The target was a bacterial MoaD/ThiS family protein: MKIQAKSFFTVLSGGRPTIKVFDMPEGTTAEEVIREMKIDMSDGAIILINGRPSNEKSVLREGDDFAVMPPVSAA

The starting nanobody, numbered sequentially rather than by an antibody scheme, was: QVQLQESGGGLVQAGGSLRLSCVASGRISDNNFMVWFRQAPGKERKFVAAIFRTLIYLAESVKGRFTISRDNAKNTVHLQMNSLKPEDTAVYYCHSLSIKTDGEYWGKGTQVTVSS

Predicted structure:
């Protein structure tokens, strides 16, 4: 299953979004993708699957858009 | 294709205010992360502020002085800059990032100069 993931955490540092494509097993969750992206979730994150708010336990499907945004407090 | 155009820059005394506008010529949706960056001569580009739907992000150096807002009906993002300081002197760029597509757009920038 191929997942294109975007992280917007690096934008707050003046950079561009991090964009990666992962080949992950079916049943992969959002938190597993976040771990592969090496994103620190200790302050939380905003998870969007196909543009809709989701949580770290949400299961991804083939062709899903995955985006992770920093928490407002991290700005 | 989307084009971004900034306006509202200029020369202002320290303690003054300016209001920047960024007008998009094409469709901007609530899937677009709208960002203001600034770049001083010889320095790296730095994050200033961003808005995504109801989420507002502000750099620590501008909290309490700058506000960001978005008017979706006019495809416009505003940066209200108050209590300006000489260190705010930079070219300010508007930037659009999509959470769904590879669409990424930059404005040409507007100069802000704050004199003491």

All structures and binding outcomes here were computed predictions, and none was measured experimentally.

The first trial looked at Y57→P, and the prediction was much weaker binding. In the binder's CDR2, Y57 had lain against target L12, P70, V72 and A75 and hydrogen-bonded to the P70 backbone. With proline, no reliable docking emerged, plausibly because it lacks both the aromatic ring and the hydroxyl and also constrains the backbone.

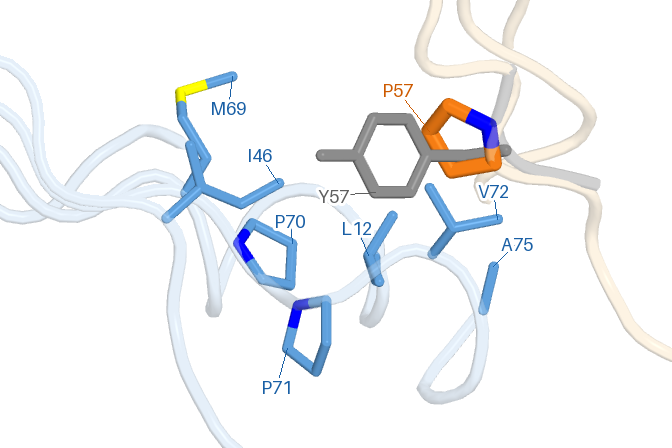
Y57→P overlaid on the earlier pose near target L12, P70 and V72, with the old side chain gray, the new orange and target residues blue. These views use one predicted model apiece and draw its polar contacts as dashes; the discussion ignores those that don't recur across predictions.

All told, the Y57→F + S98→D variant was predicted to bind far more weakly. Phenylalanine removed the hydroxyl at binder position 57, while aspartate added charge where the CDR3 backbone had bonded to target K6. The complex could not be placed with confidence, and either mutation might have been responsible.

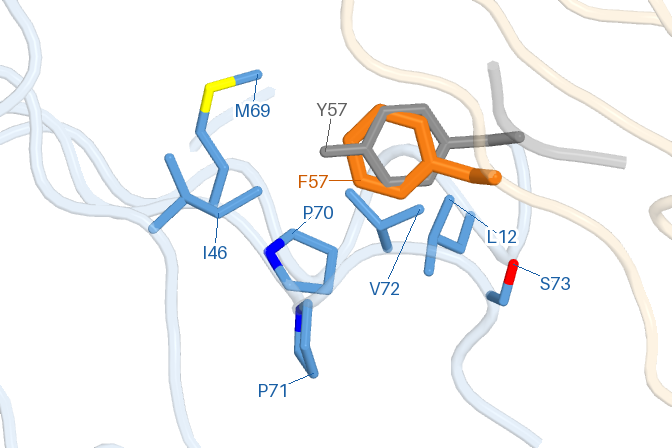
Y57→F beside target L12, P70 and V72.

K100→F likely favored complex formation, by a large computed margin. The CDR3 lysine had rested against target N50 alone, whereas the ring also reached G51 and D65. A flat, rigid side chain probably covered this patch better, and removing a positive charge near target K6 may have helped. This became the best design so far.

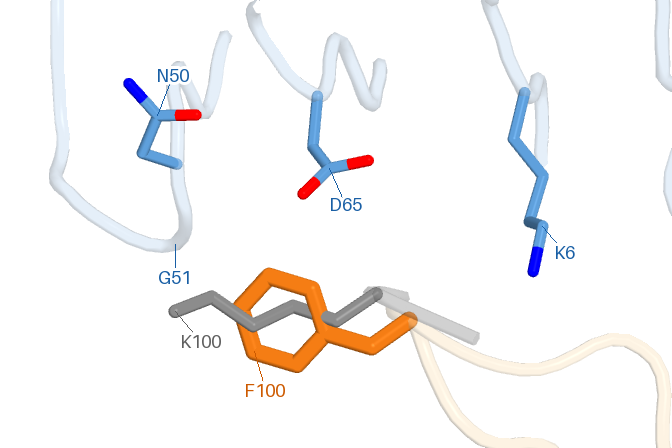
K100→F among target K6, N50, G51 and D65.

With L55→F + L58→F + E104→D, the binder's predicted grip was worse. Its F55 still met target I46 and V72, its F58 settled against target A75, and its D104 kept the salt bridge to target R16. These contacts did not explain the decline.

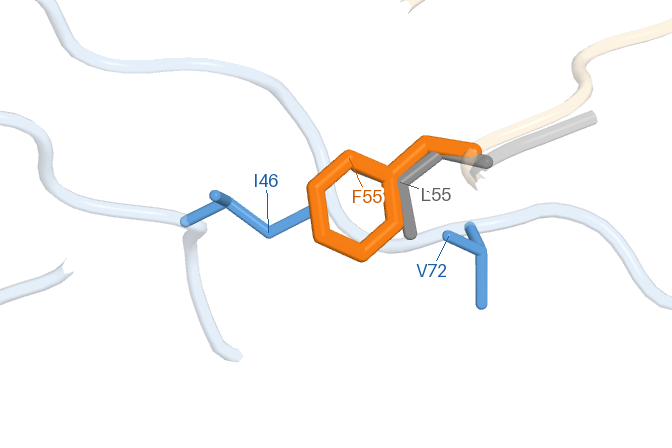
L55→F next to target I46 and V72.

For Y57→R + A59→E, the prediction was greatly reduced binding. Arginine retained target L12 and bonded to the P71 backbone but gave up packing on P70, P71, V72 and A75, suggesting that a flexible, charged chain suited this nonpolar surface poorly. Binder E59 found no steady partner, and L55 lost target I46, although binder I56 gained contacts.

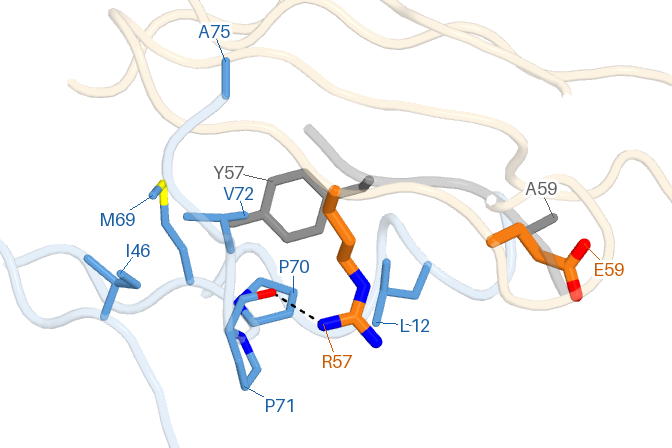
Y57→R + A59→E near target L12, P71 and A75.

Overall, the R53→N + Y57→M + A59→F variant bound far more weakly in the model. It replaced two CDR2 residues that had bonded to the target backbone, R53 at G51 and Y57 at P70, and enlarged one that had only grazed target A75. No dependable pose remained to interpret.

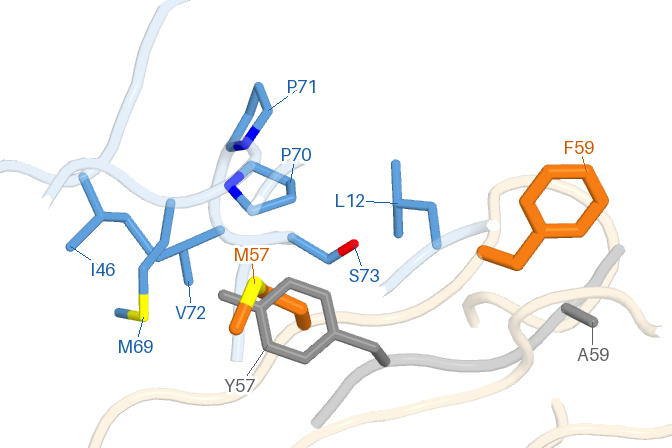
Y57→M + A59→F near target L12, P70 and V72.

F33→W + D102→T + E104→A was expected to favor the complex. In CDR1, the larger ring kept target F8, V11 and M69 and added P70. CDR3 gave up salt bridges to target K6 and R16, but the backbones of binder I99 and T102 bonded to those residues, respectively. No single mutation could be credited, and all three were carried forward.

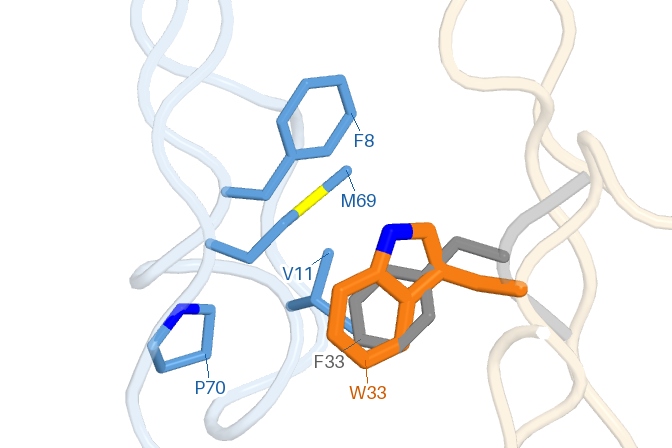
F33→W with target F8, V11, M69 and P70.

With Y57→T + L58→Q + F100→R, the modelled grip was much worse. Binder T57 reached only target V72, Q58 had no lasting contact, and R100 bonded through its backbone to target K6 but no longer covered N50, G51 and D65. Losing two aromatic surfaces together was the likely cost.

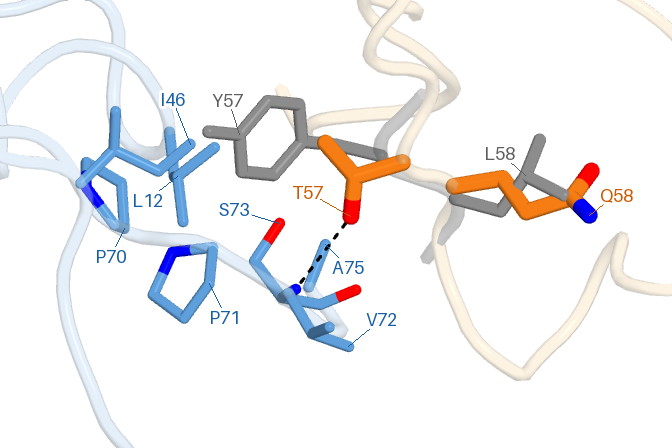
Y57→T + L58→Q beside target P70, V72 and A75.

The next trial examined F52→D, and predicted binding fell sharply. This CDR2 phenylalanine had sat on target L48 and M69, and without it the docking became uncertain. Burying a carboxylate against those hydrophobic side chains would probably strip away its water without offering a partner.

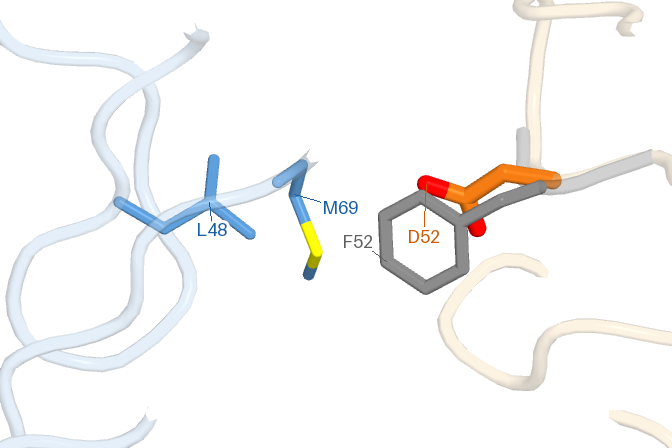
F52→D overlaid on the earlier pose at target L48 and M69.

Taken together, R53→N + Y57→W gave weaker predicted binding. Binder N53 lost the bond to the target G51 backbone. W57 kept most of tyrosine's contacts and added a bond to target P71, but lost A75. New packing of binder I99 on target L48 and A67 apparently did not compensate.

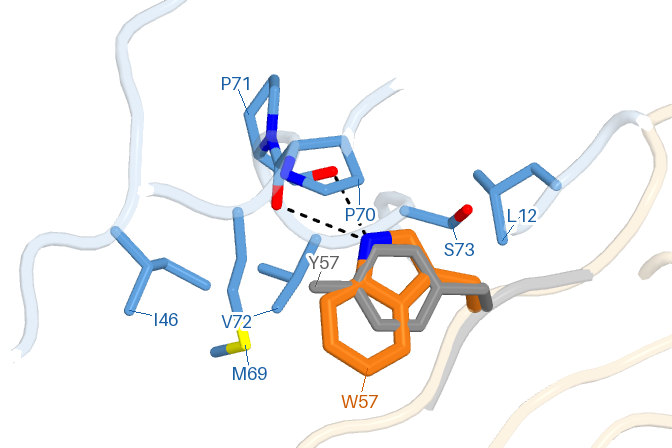
Y57→W among target L12, P70, P71 and V72.

N31→F + L97→V left predicted complex formation about unchanged. In CDR1, F31 gained a contact with target G51, while in CDR3, V97 kept target F8 and traded V11 for P17. The effects may have been small or offsetting, and neither mutation was kept.

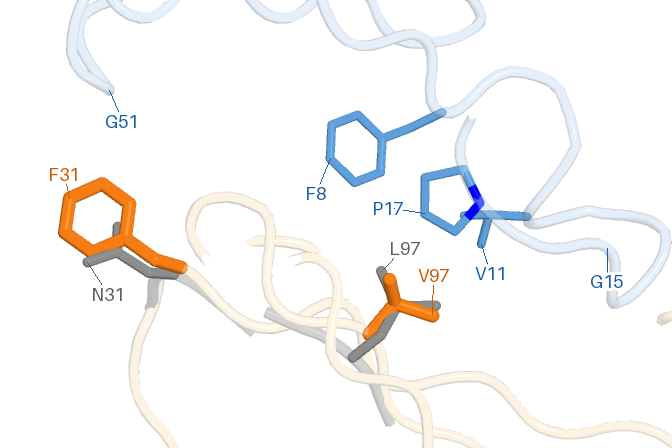
N31→F + L97→V with target F8, V11, P17 and G51.

With L55→Y, the binder was expected to grip about the same. Tyrosine preserved leucine's contacts with target I46 and V72 and added M69, while binder T102 lost its backbone bond to target R16. The site seemed to accept this ring without rewarding it, so leucine stayed.

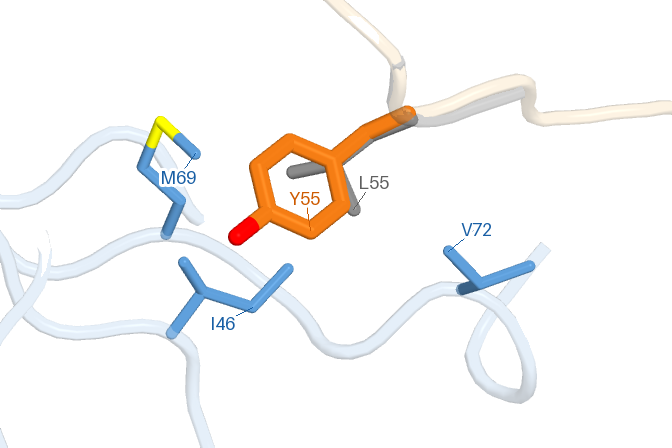
L55→Y against target I46, M69 and V72.

For L55→V + I56→V + I99→V, the computed result was much weaker binding. Each mutation removed one carbon. Binder V55 lost target V72, binder V99 lost target M69, and position 56 remained peripheral. Shortening side chains in two loops at once probably loosened the hydrophobic fit.

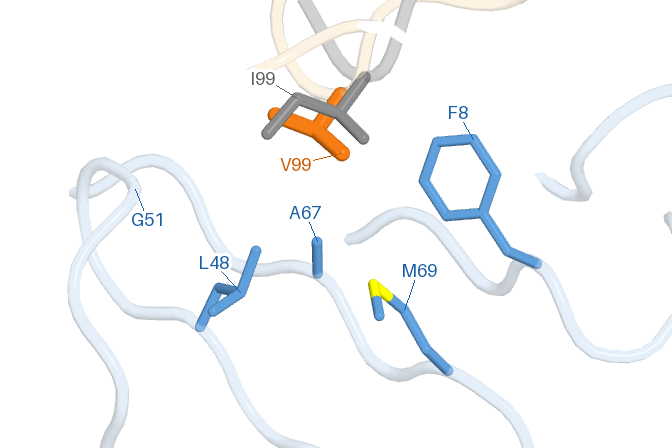
I99→V near target F8, L48 and M69.

On balance, the Y57→W variant was predicted to bind more weakly. The indole bonded to the backbones of target P70 and P71 and reached M69, but stopped packing on P71 and A75. Tested alone, tryptophan thus carried its own cost, perhaps because shape mattered more than an extra hydrogen bond.

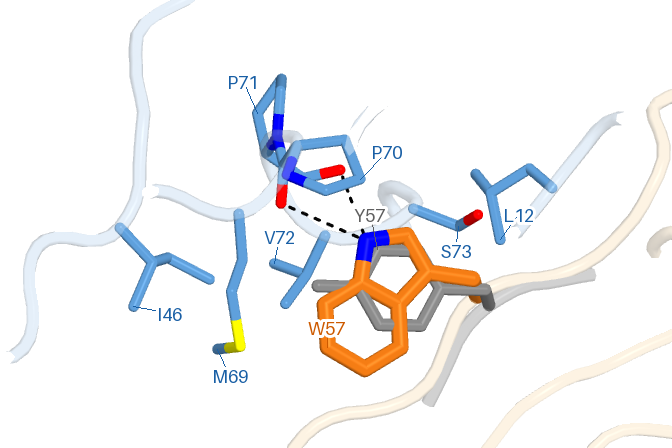
Y57→W beside target L12, M69, P70 and P71.

I56→L + Y57→N + L97→W strongly disfavored the modelled complex. Binder L56 gained target S73 and A75, but binder N57 held only V72, and W97 exchanged target V11 for P17. Binder W33 also lost target V11 and P70, suggesting that the disruption spread beyond the mutated sites.

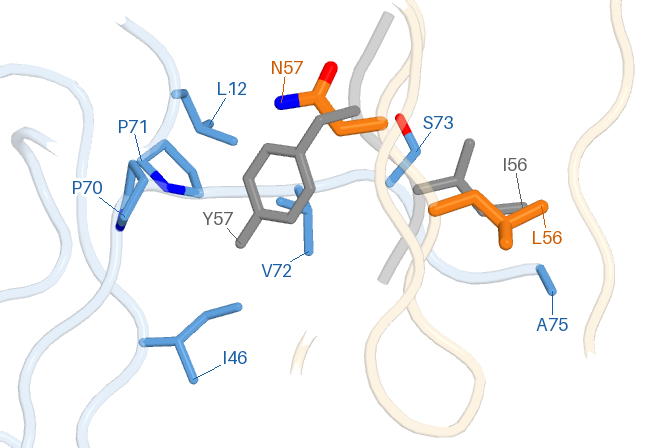
I56→L + Y57→N near target V72, S73 and A75.

With W33→Y + S98→D, the predicted grip improved. Binder Y33 kept target V11 and M69 while releasing F8 and P70, and D98, like serine, only brushed target F8. The gain may have been indirect, since binder F100 acquired a backbone bond to target K6, and binder T102 added a bond to R16 and packing on P17. The pair joined the best design so far, their separate contributions unknown.

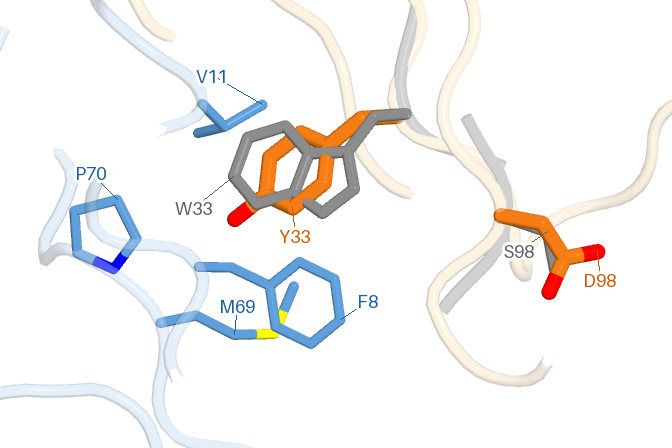
W33→Y + S98→D with target F8, V11, M69 and P70.

Next came R53→L + I56→T + F100→V, predicted to reduce binding greatly. Leucine could not reproduce arginine's bond to target G51, and valine was probably too small to span target N50, G51 and D65. Binder I56 had hardly touched the target, but without a trustworthy pose the loss could not be apportioned.

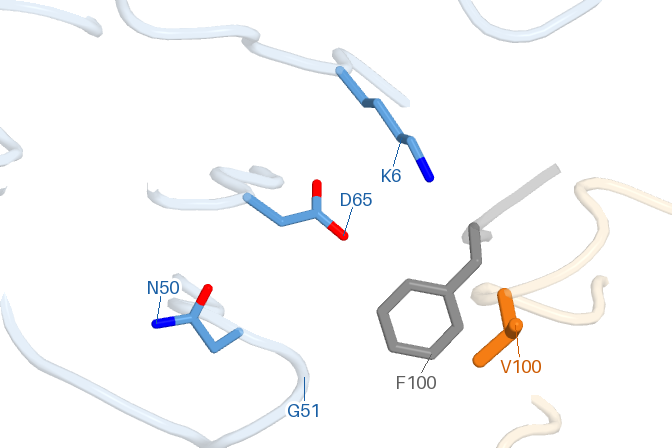
F100→V among target K6, N50, G51 and D65.

All told, the Y57→M + I99→K variant had far weaker computed binding, with no convincing docking. Methionine lacked the ring and hydroxyl that had engaged target P70, and lysine introduced charge where isoleucine had packed against target F8. Either could have unsettled the interface.

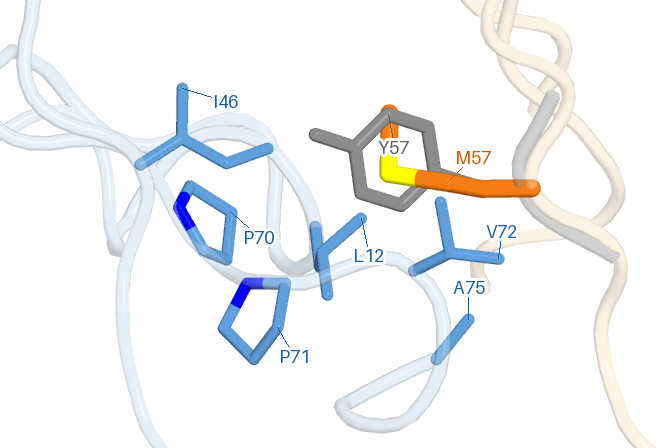
Y57→M overlaid on the earlier pose near target L12, P70 and V72.

The best design overall carried F33→Y + S98→D + K100→F + D102→T + E104→A. Its interface was confidently modelled, and it was predicted to bind far better than the start: QVQLQESGGGLVQAGGSLRLSCVASGRISDNNYMVWFRQAPGKERKFVAAIFRTLIYLAESVKGRFTISRDNAKNTVHLQMNSLKPEDTAVYYCHSLDIFTTGAYWGKGTQVTVSS

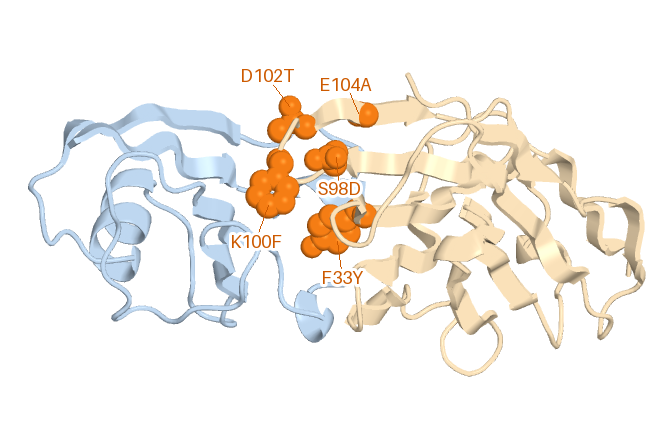
The whole final complex, with the target pale blue, the binder pale orange and side chains differing from the start as orange spheres.

The predictions favored a binder that covered this target's nonpolar patches with well-fitted rings and hydrogen-bonded to its backbone. Tyrosine at binder position 57, against target L12, P70 and V72, was the clearest preference, as every variant replacing it fared worse. Single mutations also supported binder F52 on target L48 and M69, and binder F100 over target N50, G51 and D65.

More tentatively, the predictions favored an aromatic residue at binder position 33, arginine at 53, and hydrophobic side chains larger than valine at 55 and 99. Hydrogen bonds from CDR3 to target K6 and R16 appeared to serve without salt bridges. The changes to avoid were charge against hydrophobic patches and loss of the rings at binder positions 52, 57 and 100, while extra bulk or contacts alone did not assure better predicted binding.